Design review of a minibinder against RecT

The starting design was a helical minibinder of 70 residues, modelled against a RecT protein from Pseudomonadota.

Target sequence: MQCAQLGLEPGGALGHAYLIPFDKRQKVNGRWETVSTEAQLIIGYRGMIDLARRSGQILSISVRTVHANDKFSYSYGLEETLEHSPCETGDRGELTHVYAVARLKDGGVQFEVMSRADVEKVRALSKAGSSGPWVDHFDEMAKKTVIRRLFKYLPVSIELQKAVVMDERAEAGLSQDNAACYHR

Starting design: MTPKEQAFEIQRRIVEASEAGDADEFNLAFQEYIYHLDAYWEEFSVEDREDFRNFADEEVRLFIVRERER

Computed backbone of the complex, before any changes:
């Protein structure tokens, strides 16, 4: 299994990671030749959550959007707070923030909040930011973005941290450096 | 279109890219497929979820075979 070194396993609900190989080709003396075979990781945020739970360190993870008509406040610093009451009636308005909260088995709590402006900055760096999932599934891409940020600071497996980096690079159109994971 | 019908449309894009050997389009369409399933997961029946997973698994296997034969 090509995914074993990354700690990825088949099974469970959709949203798990898929490792997809492709040939990197260059013109050499006027002919296209394969110079390496690389792998592309494709993972949704449900797959990221599933992998994090398998680490044994995470009690729960939640990811939520915040909209203009919700009650919402947060602060960072020495005394960190996060309070959110979704609007229950009518139009919630436009997405204004997205946040993720992890509760650790040791009792710790970590959260990350991104404003819409923060999310749009990430979208602007994406190779496909004006098409595809960012256009059709903005809220879900926002959730994925904040959970990637959260995972950088969580006590999760090396395999999940690598998956997060690979996913960030794939979205930016950069090589994931997965040659050692896949050798054909 | 319903979320299910949209999933089938993305499946067609995946198959067409795979048959054409278009790795860039395959990766984009497959990524869109996974994200679409994430977005609407709770609306799908158990049977549809299983079918969508089986499609993804099979198409990755088929793409790998096709790439190695090109």
């Amino acid at each position: 299994m090509q995914c074993a070194q990354l700690g990825l396993e088949p099974g469970g609900a959709l949203g798990h990671a898929y490792l997809i190989p492709f040939d990197k080709r260059q013109k050499v003396n006027g002919r296209w030749e394969t110079v390496s075979t690389e792998a592309q990781l494709i993972i949704g945020y449900r797959g990221m959550i599933d992998l994090a739970r398998r680490s044994g360190q995470i009690l729960s993870i939640s990811v939520r959007t915040v909209h203009a008509n919700d009650k919402f406040s947060y602060s960072y610093g020495l005394e960190e707070t996060l309070e959110h009451s979704p609007c229950e009636t009518g139009d919630r308005g436009e997405l204004t923030h997205v946040y993720a909260v992890a509760r650790l088995k040791d009792g710790g709590v970590q959260f990350e909040v991104m404003s819409r402006a923060d999310v749009e900055k990430v979208r602007a760096l994406s190779k496909a930011g004006s098409s595809g999932p960012w256009v059709d599934h903005f809220d879900e891409m926002a959730k994925k973005t904040v959970i990637r940020r959260l995972f950088k600071y969580l006590p999760v497996s090396i395999e999940l941290q690598k998956a997060v980096v690979m996913d960030e690079r794939a979205e930016a159109g950069l090589s994931q450096d997965n040659a050692a994971c896949y050798h054909r | 279109m319903t979320p299910k019908e949209q999933a089938f449309e993305i499946q067609r894009r995946i198959v067409e890219a795979s048959e054409a050997g278009d790795a860039d389009e395959f990766n984009l369409a497959f990524q869109e497929y996974i994200y679409h399933l994430d977005a609407y997961w709770e609306e799908f029946s158990v049977e549809d979820r299983e079918d969508f997973r089986n499609f993804a698994d099979e198409e990755v296997r088929l793409f790998i075979v096709r790439e190695r034969e090109r």

The binder sat on the target through its second and third helices. Its Phe26, Phe30, Ile34, Ala56, Val60 and Phe63 covered a strand surface formed by the target's Tyr18, Ile20 and Ile42. Farther along helix 2, Tyr35, Asp38, Trp41 and Glu42 met the target's loop at Gly44 and the helices nearby. Nothing was measured in a laboratory, so every structure and outcome here is a computed prediction.

The first candidate carried R53K, in helix 3, where the arginine had rested against the target's Leu14. The change was predicted to be neutral. The lysine only grazed the target's Tyr18, suggesting that the Leu14 contact mattered little. The starting design remained the working design.

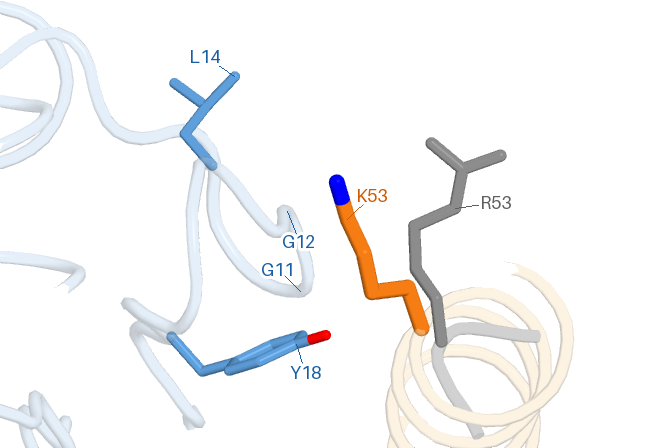
R53K near the target's Leu14 and Tyr18, with the old side chain gray, the new one orange and target residues blue. Dashes in these pictures mark polar contacts in a single prediction; the text follows the consensus of the predictions, so the two can differ.

Y35Q and E42D came together in helix 2. Tyr35 had lain against the target's Gly44, Pro133 and Met141 and hydrogen-bonded to Lys144, while Glu42 had formed a salt bridge with the target's Arg46. The pair was predicted to destabilize the complex, and no reliable binding arrangement emerged. Losing the ring or shortening the acid's reach could each be responsible.

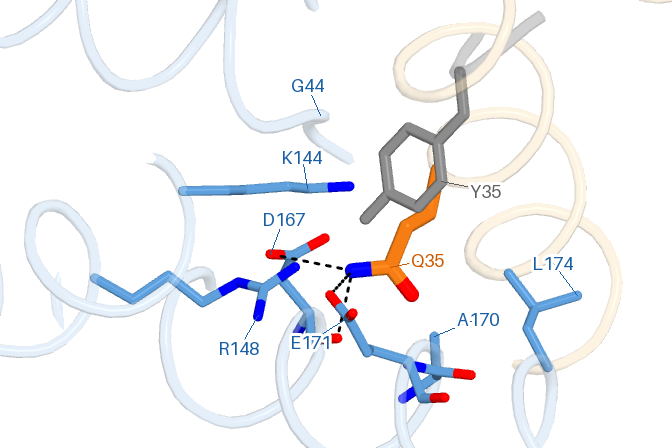
Y35Q with the target's Gly44, Lys144, Arg148 and Asp167.

A56I replaced a small helix 3 residue that touched the target's Tyr18. This candidate came out behind in the prediction and could not be placed with confidence. As the only change, isoleucine bore the blame, probably because there was little room so close to the target's ring.

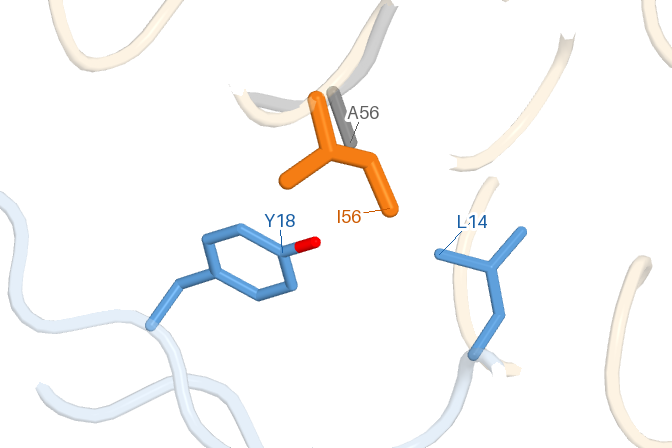
A56I overlaid on the earlier design's pose, with the target's Leu14 and Tyr18.

The next candidate combined I34E, at a residue nestled against the target's Tyr18 and Ile42, with R53L, at the arginine beside the target's Leu14. It was predicted to be deleterious, and its position on the target was uncertain. Burying an acid against nonpolar side chains is costly, which made I34E the likelier cause, though it was not tested alone.

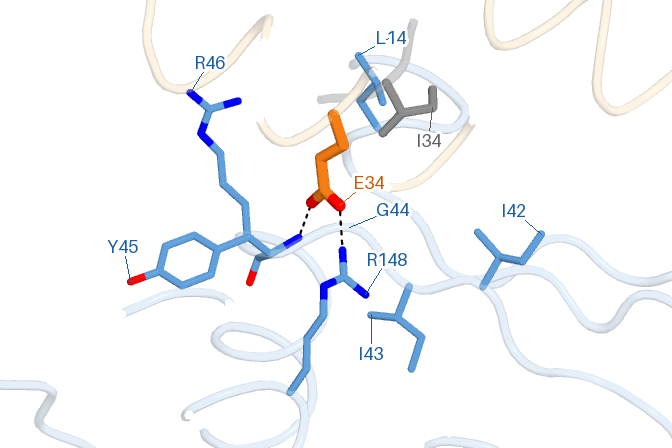
I34E with the target's Ile42, Gly44, Tyr45 and Arg46.

N27S altered a helix 2 residue that had only brushed the target's Ile20, Phe22, Gln40 and Ile42, and F63V removed a helix 3 ring from the target's Ile20. The prediction was essentially unchanged, so the working design stayed. Ser27 hydrogen-bonded to the target's Gln40, while Val63 hardly reached Pro21. Either both changes mattered little or a gain offset a loss.

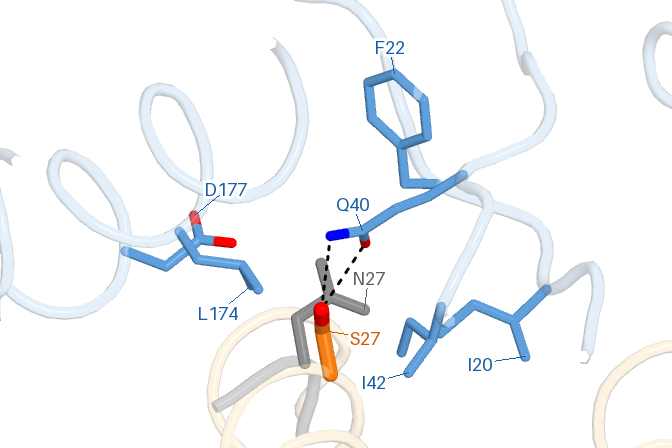
N27S with the target's Ile20, Phe22, Gln40 and Ile42.

N27A then changed the same loosely engaged asparagine by itself. It was predicted to stabilize the complex and became the working design. Ala27 packed against the target's Phe22. Elsewhere, the binder's Tyr35 gained a hydrogen bond to the target's Asp167, and its His36 left the target's His137. Alanine favors helices and probably suited this largely nonpolar patch better than an amide.

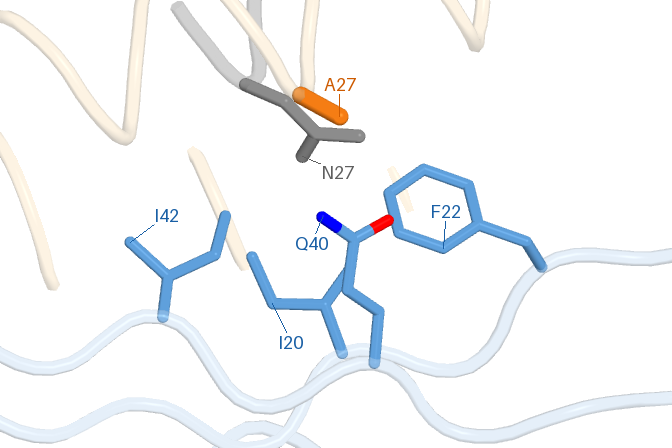
N27A with the target's Ile20, Phe22, Gln40 and Ile42.

A39I was paired with D57S. Ala39, in helix 2, had touched the target's His137 and Glu140, and Asp57, in helix 3, had hydrogen-bonded to the target's Tyr18. The candidate fell behind in the prediction. Ile39 kept only a faint contact with His137, and Ser57 lost the hydrogen bond. A branched, nonpolar side chain may have been a poor match for the polar surface facing position 39.

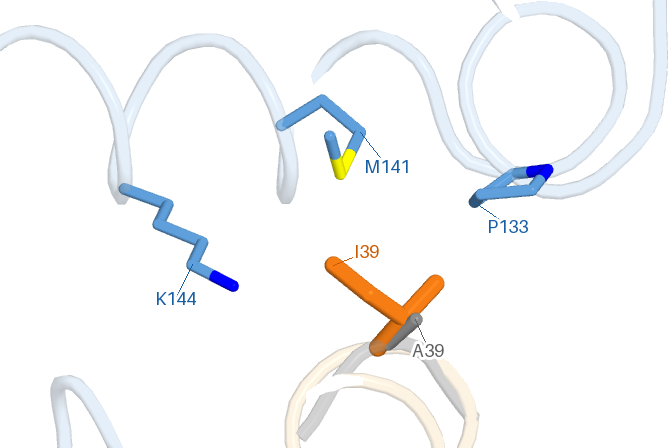
A39I, with the old binder overlaid on the new pose and the target's Pro133, Met141 and Lys144 drawn.

A27V enlarged the alanine on the target's Phe22, while R70L removed a terminal positive charge lying near the target's Arg25. Together they were predicted to be deleterious. Val27 met the target's Gln40 instead of Phe22, the binder's Phe63 also lost Phe22, and Leu70 found no lasting partner. Valine branches close to the backbone and may have fitted this helical site badly, outweighing any relief of repulsion.

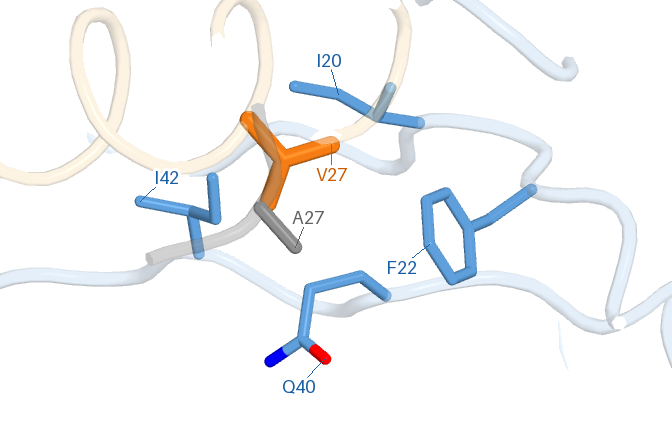
A27V with the target's Ile20, Phe22, Gln40 and Ile42.

R53P and F63A both fell in helix 3. Arg53 by then only skimmed the target's Gly15, His16 and Tyr18, whereas Phe63 lay on Ile20 and Phe22. The pair was predicted to destabilize the complex severely, leaving no dependable pose. Proline probably disrupted the helix, and alanine would have stripped away nonpolar cover as well.

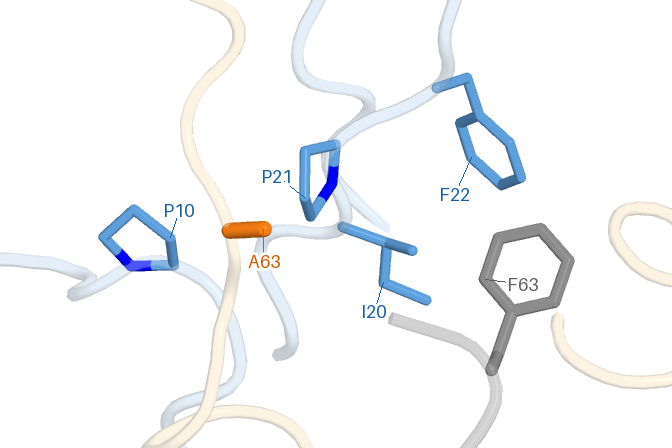
F63A overlaid on the earlier design's pose, with the target's Pro10, Ile20, Pro21 and Phe22.

Another candidate joined F26M, at a helix 2 ring on the target's Ile20 and Phe22, to A56L, at the alanine facing the target's Tyr18. It came out far behind in the prediction, with no trustworthy placement. The result echoed A56I and again suggested crowding at position 56, although losing Phe26 may have contributed.

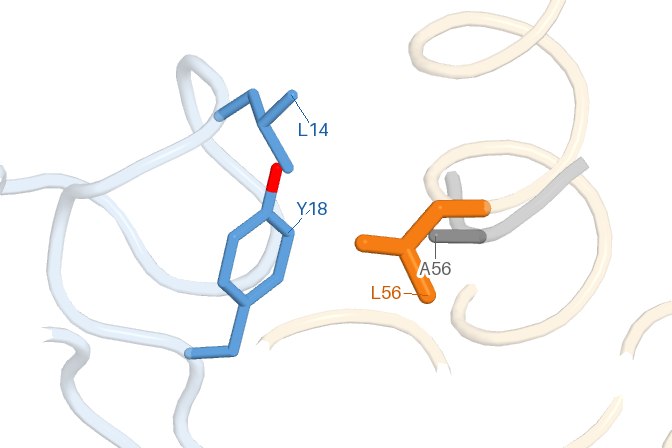
A56L with the target's Leu14 and Tyr18.

A39R was tried with D57S, replacing the alanine by the target's His137 and Glu140 and the aspartate bonded to its Tyr18. This pair was predicted to be beneficial, and both changes entered the working design. Arg39 lay against Glu140, while Ser57 scarcely touched the target. The binder's Glu32 gained a hydrogen bond to His137, though it also sat near the like-charged Asp136 of the target. The candidate differed from the A39I pair only at position 39, so arginine was clearly preferred to isoleucine, probably because a long, positive side chain suited the acidic surroundings. The effect of D57S alone remained unknown.

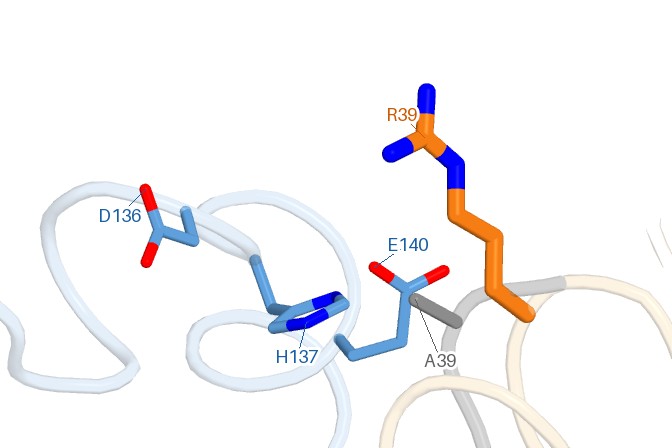
A39R with the target's Asp136, His137 and Glu140.

Y35F removed the hydroxyl that bonded to the target's Lys144, and W41D replaced a helix 2 ring resting on the target's His16 and Arg46. The candidate was predicted to destabilize the complex and was set aside. Phe35 still packed against the target's Pro133, His137 and Met141, but without the hydrogen bond. Asp41 formed a salt bridge with Arg46 while the binder's Glu42 lost its own. One ion pair thus seemed merely to replace another, at the cost of a hydrogen bond and a broad ring.

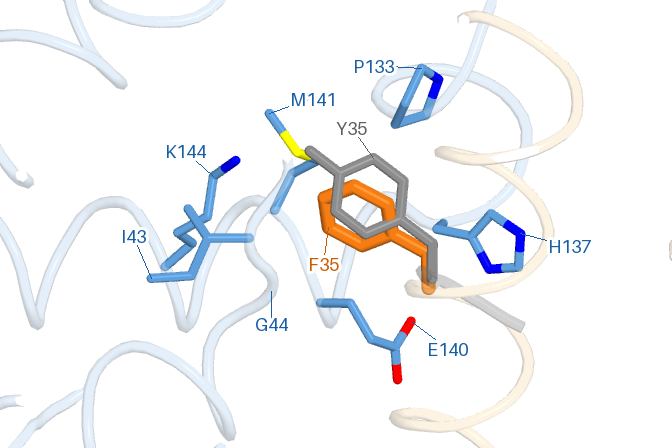
Y35F with the target's Gly44, Pro133, His137, Met141 and Lys144.

I34K and R53K changed the isoleucine on the target's Tyr18 and Ile42 and the arginine that skimmed its Gly15, His16 and Tyr18. The predicted effect was strongly deleterious, and the binder had no convincing position. R53K had been neutral in the starting design, so suspicion fell on Lys34. Together with I34E, this suggested that the site tolerated neither charge.

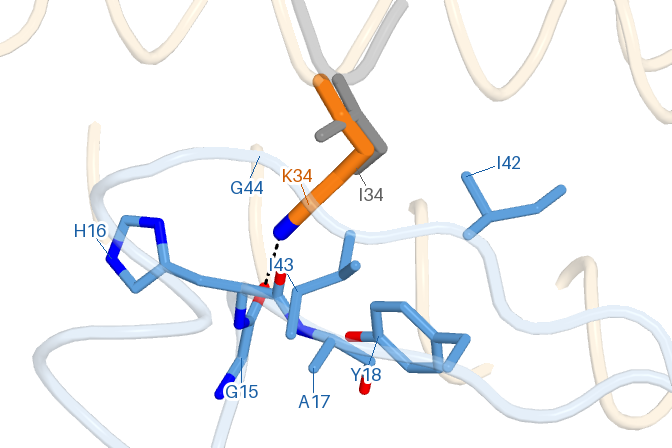
I34K with the target's His16, Tyr18, Ile42 and Gly44.

A27L lengthened the residue on the target's Phe22, and E67W replaced a glutamate, late in helix 3, that sat near the target's similarly charged Asp23. The candidate came out ahead in the prediction, and both changes were carried forward. Leu27 spanned the target's Ile20, Phe22 and Gln40. Trp67 packed against the target's Pro21, Thr37 and Tyr182 and hydrogen-bonded to Asp23, and the binder's Ile64 also reached Tyr182. Wider nonpolar contact and the removal of a repulsion plausibly both helped, but their shares could not be separated.

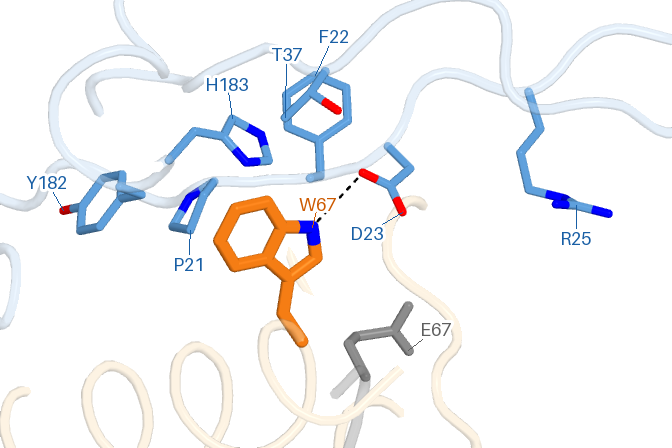
E67W with the target's Pro21, Asp23, Thr37 and Tyr182.

L27Y put a ring in place of the leucine on the target's Ile20, Phe22 and Gln40, while R68V changed a helix 3 residue that grazed the target's Tyr182. The pair was predicted to be deleterious. Tyr27 kept those partners and added the target's Ile42, Val68 made no persistent contact, and the binder's Arg53 left the target's His16. The contacts did not readily explain the result, though tyrosine may have been too bulky or valine unfavorable for the helix.

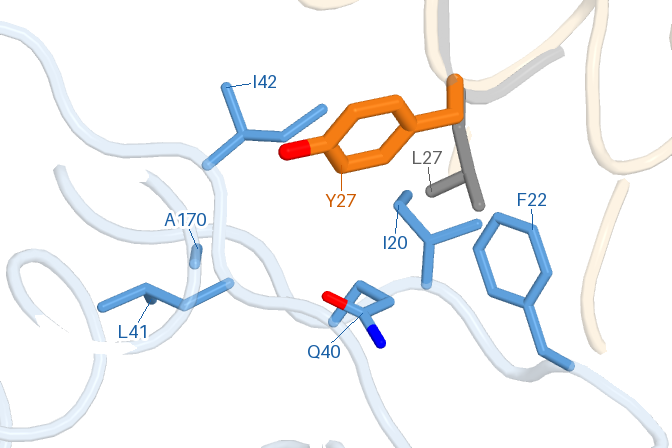
L27Y with the target's Ile20, Phe22, Gln40 and Ile42.

R53L and W67Q replaced the arginine on the target's His16 and the tryptophan engaging its Pro21, Asp23, Thr37 and Tyr182. The prediction put this candidate far behind. Leu53 still touched His16, and Gln67 made hydrogen bonds around Pro21 and Asp23, but neither Gln67 nor the binder's Ile64 reached Tyr182. Polar bonds apparently could not replace the large ring, although R53L, present in an earlier setback too, may have shared the blame.

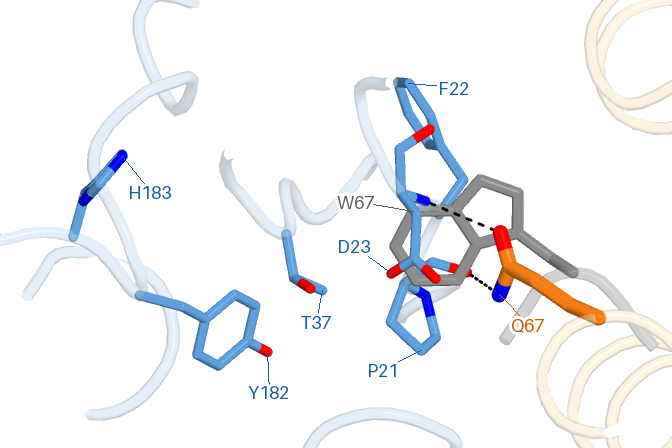
W67Q with the target's Pro21, Phe22, Asp23, Thr37 and Tyr182.

E47S changed a helix 3 residue with no consistent contact on the target. It was predicted to be neutral and was not kept. The serine likewise stayed clear of the target, as expected for a position outside the interface.

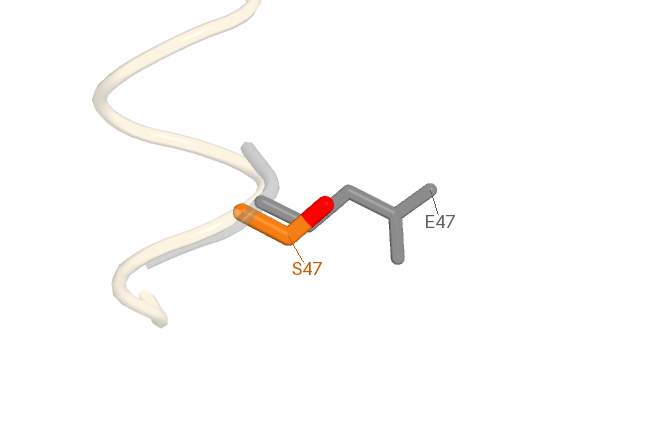
E47S, with no target residue close enough to be drawn.

The best design overall was the one produced by A27L and E67W. It differed from the start by N27L, A39R, D57S and E67W, came out far ahead of it in the prediction, and had a confidently modelled interface.

Final design: MTPKEQAFEIQRRIVEASEAGDADEFLLAFQEYIYHLDRYWEEFSVEDREDFRNFASEEVRLFIVRWRER

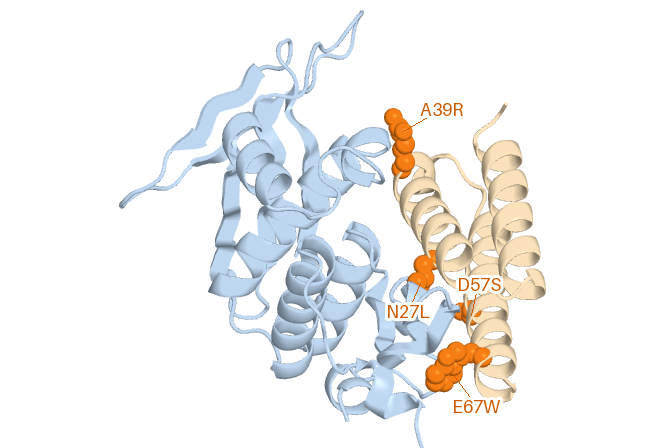
The final complex, with the target pale blue, the binder pale orange and the side chains that differ from the start as orange spheres.

The predictions favored nonpolar cover over the target's Tyr18, Ile20 and Ile42, supplied by the binder's Phe26, Phe30, Ile34, Val60 and Phe63, with a small alanine at position 56. Beside the target's Phe22, they favored alanine or leucine at binder position 27, and beside its Pro21, Asp23 and Tyr182, tryptophan at 67. On the more polar side, the favored binder kept Tyr35 bonded to the target's Lys144, Asp38 bonded to the backbone of its Tyr45, Trp41 and Glu42 against its Arg46, and Arg39 by its Asp136 and Glu140. The predictions argued against charge at binder position 34, bulk at 56, proline at 53, valine or tyrosine at 27, isoleucine at 39, and giving up Tyr35 or Trp67. Most of these preferences rested on paired changes and were less certain than the single-change evidence for alanine at 56 and for alanine over asparagine at 27.